# Mutational analysis of a minibinder against an HxlR-family regulator

The target was a transcriptional regulator of the HxlR family from the Bacteroidota/Chlorobiota group.

Target sequence: MDTTKNISNPYTVTECKTFILPVRDVIDLLGGKWRLPIIIALSFKNHRFKELERQIEGITPRMLSKVLKDLEINGLVNRDVFKTTPITVEYSLTDYGKSLDKVIETVREWGLTHRQKIINK

Starting sequence of the 64-residue minibinder: SRDEEADAIIRELVRGYRRVLREARRRAREVAGSEDDQKLIVLAAIVAHLIYVRDVRRRFNASQ

Computed backbone of the complex, before any changes:
Amino acid sequence: MDTTKNISNPYTVTECKTFILPVRDVIDLLGGKWRLPIIIALSFKNHRFKELERQIEGITPRMLSKVLKDLEINGLVNRDVFKTTPITVEYSLTDYGKSLDKVIETVREWGLTHRQKIINK
Amino acid sequence: SRDEEADAIIRELVRGYRRVLREARRRAREVAGSEDDQKLIVLAAIVAHLIYVRDVRRRFNASQ
């Protein structure tokens, strides 16, 4: 076996796929202009469509509808219809969407510990 | 109201995200050699902002 192949080398591809593809999935989810603003807003409270549109400066209704549908398909956002007068539609984070907090908390805790080690040298 | 307080905080955090994203993309173009490396640099900045968002949200929820 030879390591002369480039970064796309098939002999390391399985290990790279094991570690890199999940990270790229997170990057694709979190990167971009509109997904995280929606997730941030929903992390505080449920929102109606017009409320999200107002909170996220510069988003168009067409783009908001598209991104919300994408987040719903990916299991991150719920769309609920309530029998009020008039009928109310609300968006919320799923339990899976809320679980991003665990990732953030882990990074924060490890980073704070590591920084103390560096600073205290 | 509490909803108005949340709305104001959300608006500030969303605007902050736009600044973080723009700055991170600029920085990544300056220092990274590949598109994947640029994405990782940008992700690190986004995570830092999300840590801040989480702390703000927890303080807001605790103020009840």

The site was largely helical. Target residues Ile27, Leu30, Leu36, Pro37, Ile40, Ala41, Phe44 and Ile104 offered a nonpolar surface, accompanied by the charged Lys33, Lys45, Glu57, Asp101, Glu105 and Arg108. The binder met this site with two helices.

Nothing was measured in the laboratory: all structures and effects on binding were computed predictions. Each round mutated the best binder so far, called the current lead, and compared the variant with it.

## Round 1: E5R/R18M

Both mutations lay in the binder's first helix. Glu5 had no stable contact with the target, while Arg18 hydrogen-bonded to the backbone of target Glu57 and sat near target Lys33.

E5R/R18M was expected to strengthen the complex, and the variant became the current lead. Arg5 found no steady partner, but Met18 packed against target Lys33, Trp34 and Pro37, and binder Tyr17 reached target Ile40. Replacing repulsion between positive charges with nonpolar packing was a plausible cause, although neither mutation was tested alone.

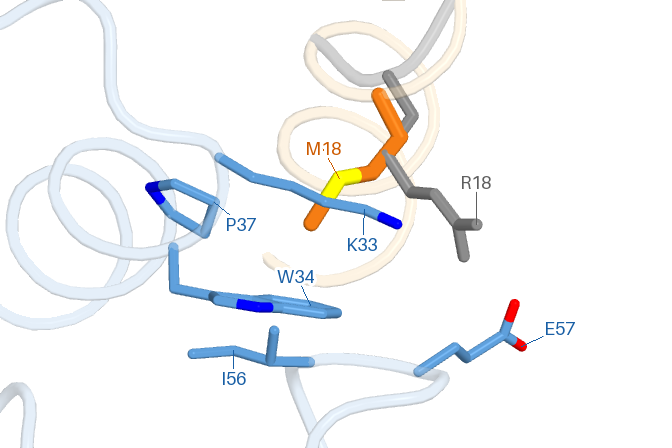
R18M with target Lys33, Trp34, Pro37, Ile56 and Glu57, showing the old side chain in gray, the new one in orange and target residues in blue. Only one of the repeated predictions is pictured each time, with dashes for its possible hydrogen bonds; the text follows the consensus of the predictions, so the two can differ.

## Round 2: V14F

Binder Val14, in the first helix, rested against target Pro37 and Ile56.

V14F appeared detrimental to predicted binding and was dropped. Phe14 kept both contacts and added target Trp34 and Glu57. However, binder Met18 lost target Trp34 and Pro37, and binder Tyr17 lost target Ile40. The ring probably made room for itself at its neighbors' expense.

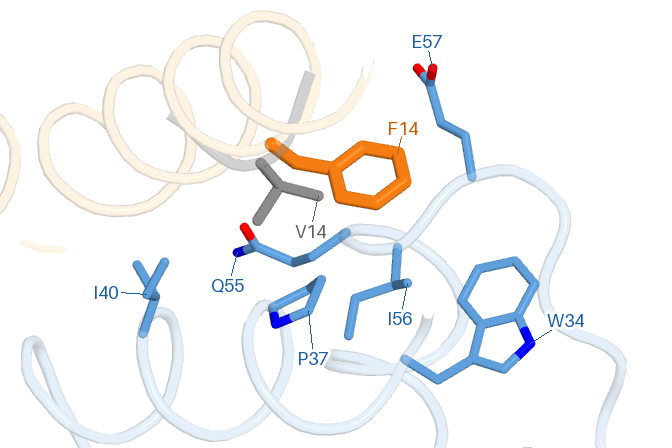
V14F with target Trp34, Pro37, Ile40, Gln55, Ile56 and Glu57.

## Round 3: R54L

Arg54, in the binder's second helix, packed against target Asp101, Ile104 and Glu105, formed a salt bridge with the last, and lay near target Arg108.

Modelled binding under R54L was improved, and the mutation joined the current lead. Leu54 still lay against target Ile104 and Glu105. Neutral packing without repulsion at this position may have outweighed the lost salt bridge, although binder Arg58 now approached target Arg108.

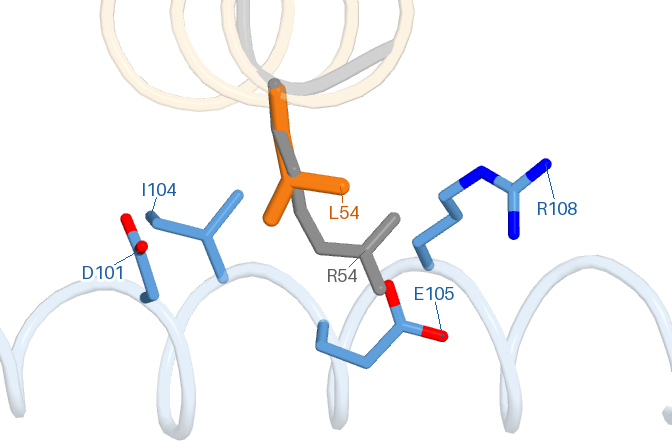
R54L with target Asp101, Ile104, Glu105 and Arg108.

## Round 4: V56W

Binder Val56, in the second helix, only grazed target Phe44.

V56W was expected to weaken the complex and was not kept. Despite its size, Trp56 made no more than the same marginal contact. Elsewhere, binder Ile10 gained packing with target Lys45, and binder Tyr17 with target Ile40, so the contacts did not explain the decline.

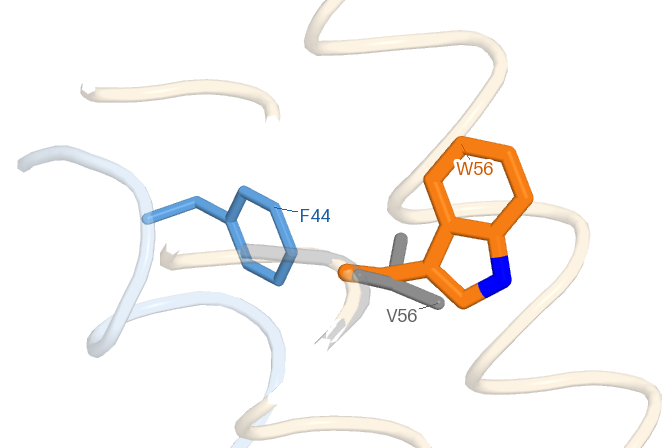
V56W with target Phe44.

## Round 5: V56F

The same binder valine, at the fringe of target Phe44, was changed to phenylalanine.

V56F appeared detrimental to computed binding, and Val56 stayed. Phe56 had no persistent target contact. Neither aromatic residue had engaged the target, which suggested that this position was poorly placed to use a large ring.

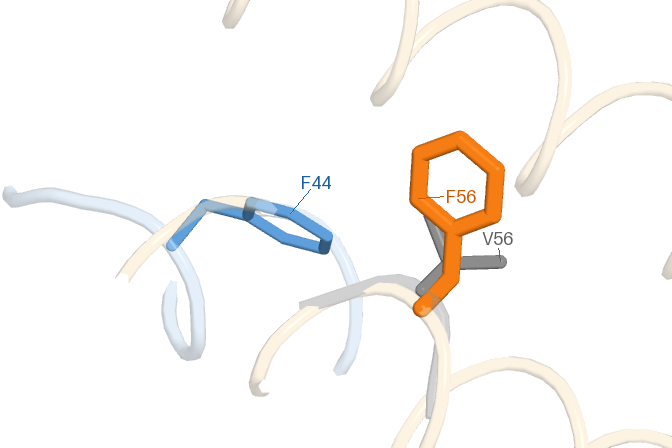
V56F with target Phe44.

## Round 6: F60G

Phe60, late in the binder's second helix, lay against target Phe44.

Predicted binding under F60G was severely impaired, and the current lead stood. Gly60 made no stable contact, binder Ile9 lost target Phe44, and binder Val14 lost target Pro37. New contacts, including binder Val53 with target Phe44, did not compensate. The loss of aromatic packing probably mattered, and glycine's flexibility may also have destabilized the helix.

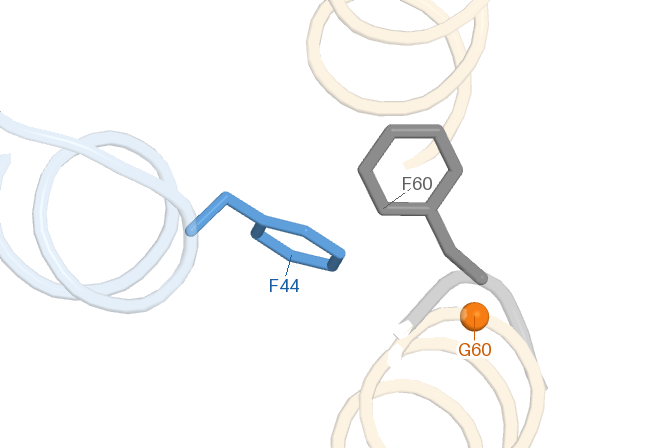
F60G with target Phe44.

## Round 7: L50G/D55N

In the binder's second helix, Leu50 contacted target Leu36, Ile40 and Ile104, while Asp55 packed against target Arg108 and formed a salt bridge with it.

L50G/D55N was expected to weaken the complex and was discarded. Gly50 only brushed target Ile104, and Asn55 had no steady partner. Hydrophobic packing and a charge pair disappeared together, so the cost could not be assigned to either.

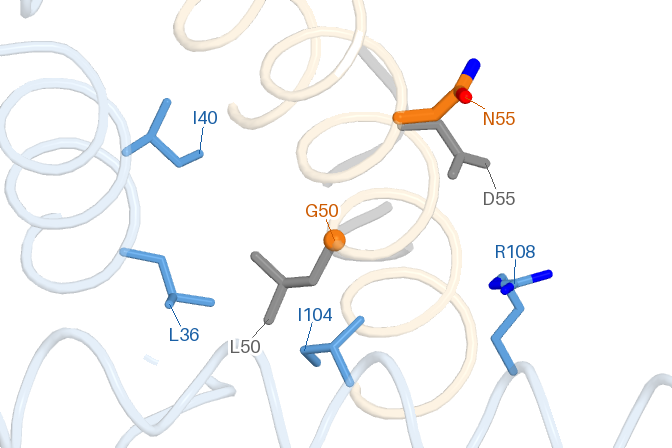
L50G/D55N with target Leu36, Ile40, Ile104 and Arg108.

## Round 8: I9L

Ile9, in the first helix, was one of several binder residues around target Phe44.

I9L appeared inconsequential for predicted binding and was not adopted. Leu9 kept the contact, suggesting that either isomer could serve here. Binder Arg11 gained packing with target Gln55, while binder Lys39 and Leu54 lost target Ile27 and Ile104, respectively.

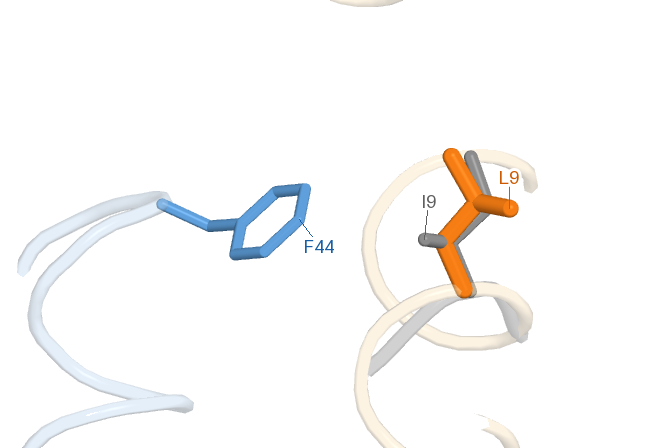
I9L with target Phe44.

## Round 9: I51R

Binder Ile51, in the second helix, sat against target Ile104 and Arg108.

Computed binding under I51R was impaired, so isoleucine remained. Arg51 formed a salt bridge with target Glu105, but left target Ile104 and placed a positive charge against target Arg108. Other losses included the salt bridge from binder Asp36 to target Arg24. Repulsion and poorer packing probably cost more than the new charge pair returned.

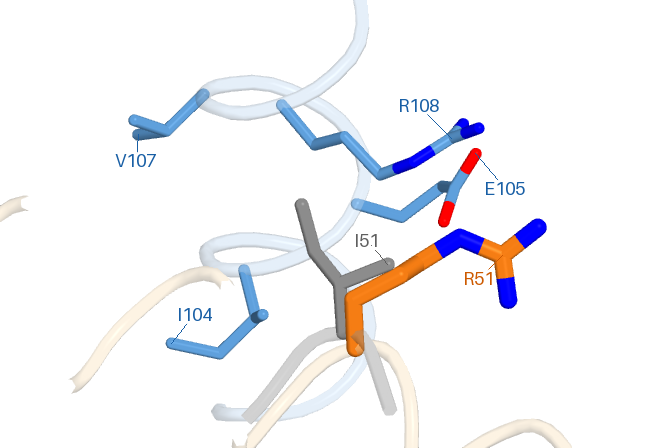
I51R with target Ile104, Glu105, Val107 and Arg108.

## Round 10: V14L

Binder Val14, which touched target Pro37 and Ile56, was lengthened to leucine.

V14L was expected to leave the strength of the complex about unchanged, and the current lead was retained. Leu14 added target Ile40 and Gln55 to those contacts, but binder Met18 lost target Pro37, as it had with V14F. The gains and the disturbance to a neighbor may have roughly cancelled.

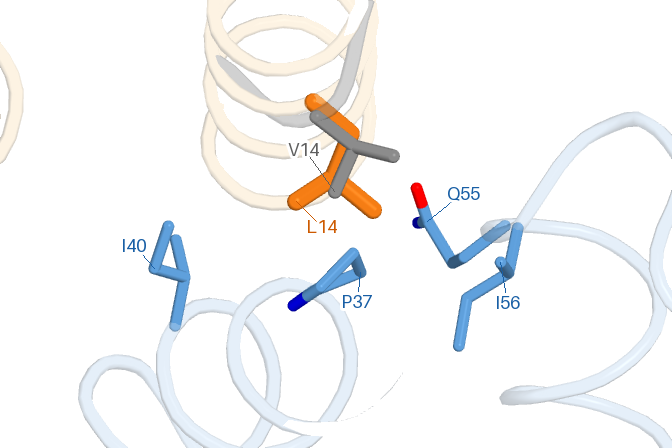
V14L with target Pro37, Ile40, Gln55 and Ile56.

## Round 11: D7T/Y17F

In the first helix, binder Asp7 formed a salt bridge with target Lys45 and a hydrogen bond with target Gln55. Binder Tyr17 packed against target Leu36 and Pro37 and hydrogen-bonded to the target backbone at Leu30 and Gly32.

D7T/Y17F appeared detrimental to modelled binding and was set aside. Thr7 kept only a faint contact with target Gln55. Phe17 preserved the packing but, lacking a hydroxyl, lost the hydrogen bonds. Either loss of polar contacts could have been responsible.

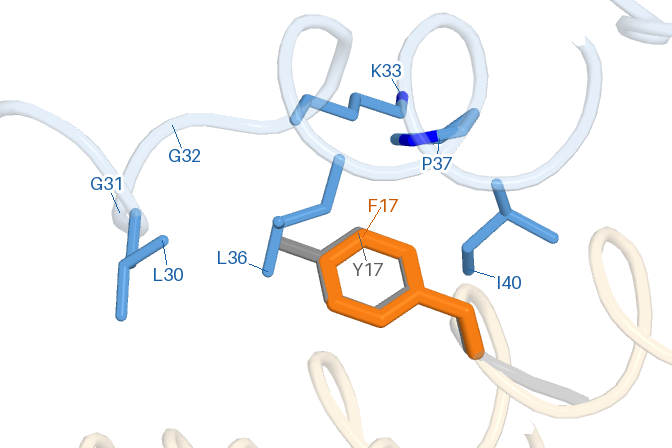
Y17F with target residues including Leu30, Gly32, Leu36 and Pro37.

## Round 12: I10L

Binder Ile10, in the first helix, nestled among target Ala41, Phe44 and Gln55.

Predicted binding under I10L was greatly impaired, and the mutation was rejected. Leu10 touched the same residues, and the only contact lost was between binder Met18 and target Lys33, which hardly explained so large an effect. Isoleucine's branching close to the backbone may have fitted this spot more closely.

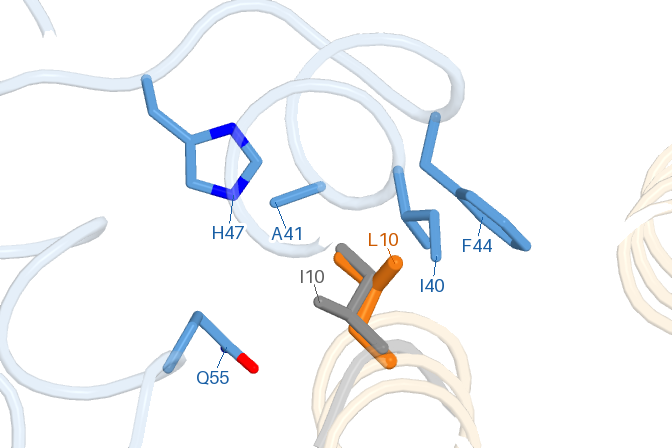
I10L with target Ile40, Ala41, Phe44, His47 and Gln55.

## Round 13: D7T/D55F

Two binder aspartates were mutated: Asp7, which engaged target Lys45 and Gln55, and Asp55, which paired with target Arg108.

D7T/D55F was expected to weaken the complex and was not carried forward. Thr7 scarcely reached target Gln55, and Phe55 made no lasting contact. Binder Ile51 and Leu54 also lost target Arg108 and Ile104, respectively. Removing the salt bridges was a likely cause, though their separate contributions remained unknown.

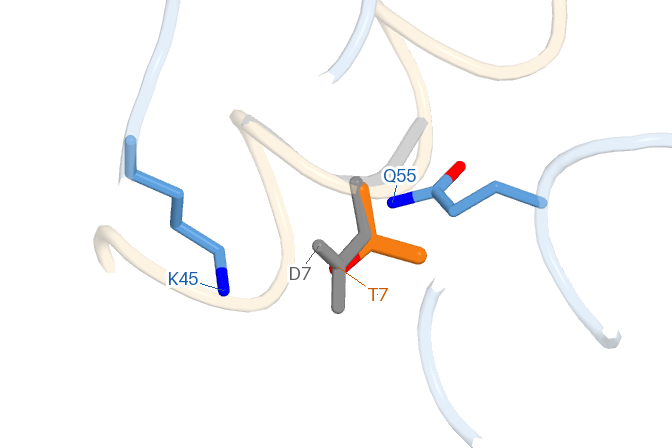
D7T with target Lys45 and Gln55.

## Round 14: V14L/Y17W

Both binder positions bordered target Pro37. Val14 also touched target Ile56, while Tyr17 contacted target Leu36 and the target backbone at Leu30 and Gly32.

V14L/Y17W appeared to make little difference to predicted binding, so the current lead stayed. Leu14 again added target Ile40 and Gln55, and binder Met18 again lost target Pro37. Trp17 packed against target Leu36 and Pro37 without a backbone hydrogen bond. Extra packing may have balanced the lost polar contacts.

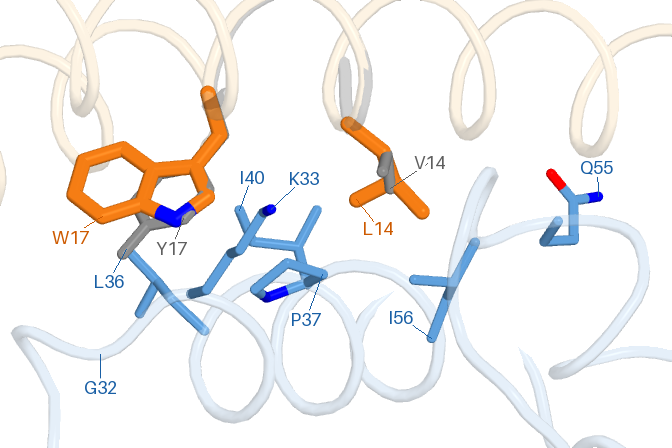
V14L/Y17W with target Gly32, Lys33, Leu36, Pro37, Ile40, Gln55 and Ile56.

## Round 15: Y17W

Binder Tyr17, with its ring against target Leu36 and Pro37 and its hydrogen bonds to target Leu30 and Gly32, was changed to tryptophan with binder Val14 left in place.

Modelled binding under Y17W was greatly improved, and this variant became the current lead. Trp17 kept the packing and hydrogen-bonded to the backbone of target Gly32. Binder Ile46 gained target Gly31, while binder Met18 and Leu50 lost target Pro37 and Ile40, respectively.

The indole probably suited the site by combining a broad nonpolar face with a hydrogen-bond donor. Comparison with round 14 suggested that leucine at position 14, about one helical turn away, had kept the ring from settling into this arrangement.

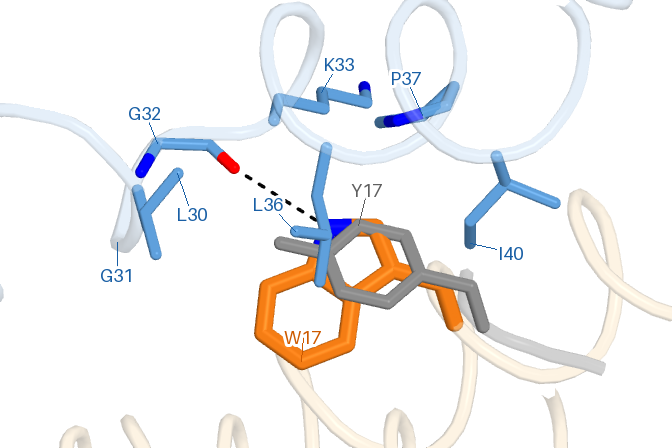
Y17W with target Leu30, Gly31, Gly32, Lys33, Leu36, Pro37 and Ile40.

## Round 16: R57K

Binder Arg57, in the second helix, packed against target Ser43 and Phe44, hydrogen-bonded to that serine and formed a salt bridge with target Asp101.

R57K was expected to weaken the complex, and arginine was kept. Lys57 reproduced all of these interactions, leaving the result unexplained by contacts alone. Arginine's broader guanidinium group may have bridged the polar partners with better geometry.

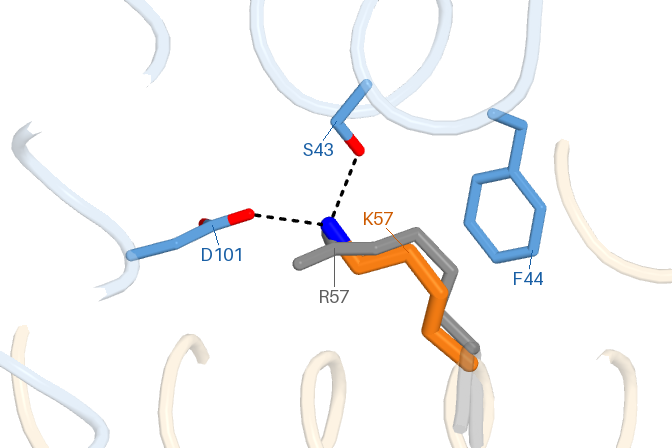
R57K with target Ser43, Phe44 and Asp101.

## Round 17: D3W/I10H

In the binder's first helix, Asp3 lightly touched target Lys45, and Ile10 packed against target Ala41, Phe44 and Gln55.

D3W/I10H appeared highly detrimental to predicted binding and was dropped. The variant could not be placed reliably on the target, so its contacts were unknown. A polar histidine at position 10 was a plausible cause, given the sensitivity seen with I10L, but a contribution from D3W could not be excluded.

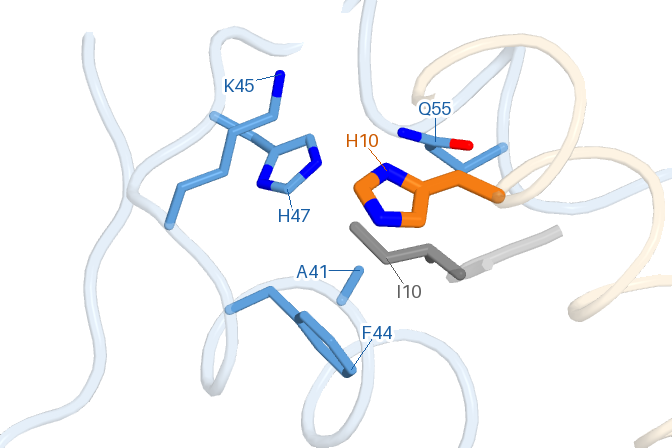
I10H, overlaid on the earlier design's pose, with target Ala41, Phe44, Lys45, His47 and Gln55.

## The final design and the target's preferences

The best design came from round 15 and carried E5R/Y17W/R18M/R54L. Its predicted binding was far better than that of the starting design, and its interface was modelled with confidence.

Final sequence: SRDERADAIIRELVRGWMRVLREARRRAREVAGSEDDQKLIVLAAIVAHLIYVLDVRRRFNASQ

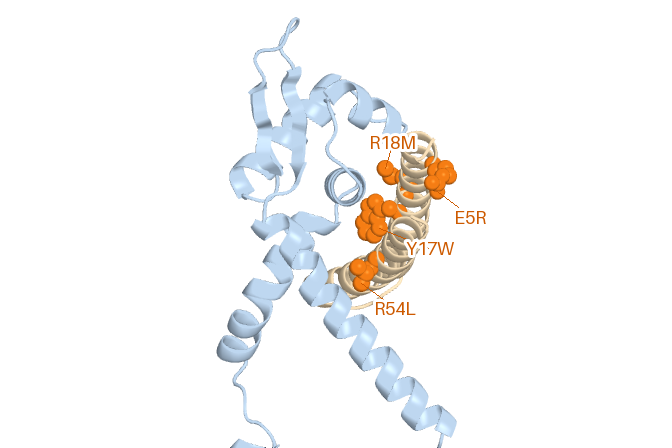
The whole final complex, with the target in pale blue, the binder in pale orange and side chains that differ from the start as orange spheres.

On the binder's first helix, the predictions favored isoleucine at position 10, against target Ala41 and Phe44, and tryptophan at 17, covering target Leu36 and Pro37 while bonding to target Gly32. A compact valine at 14 suited that tryptophan. Methionine at 18 seemed preferable to arginine beside target Lys33, though it was introduced only alongside E5R.

On the second helix, they favored phenylalanine at 60 against target Phe44, aliphatic residues at 51 and 54 near target Ile104 and Glu105, and arginine at 57 for target Ser43 and Asp101. Paired mutations gave less direct support for keeping binder Leu50 on the nonpolar surface and binder Asp7 and Asp55 opposite target Lys45 and Arg108.

The predictions disfavored arginine at binder positions 51 and 54, aromatic rings at 14 and 56, and glycine at 60. Even the conservative I10L and R57K carried a predicted cost, so touching the same target residues did not guarantee an equally good fit.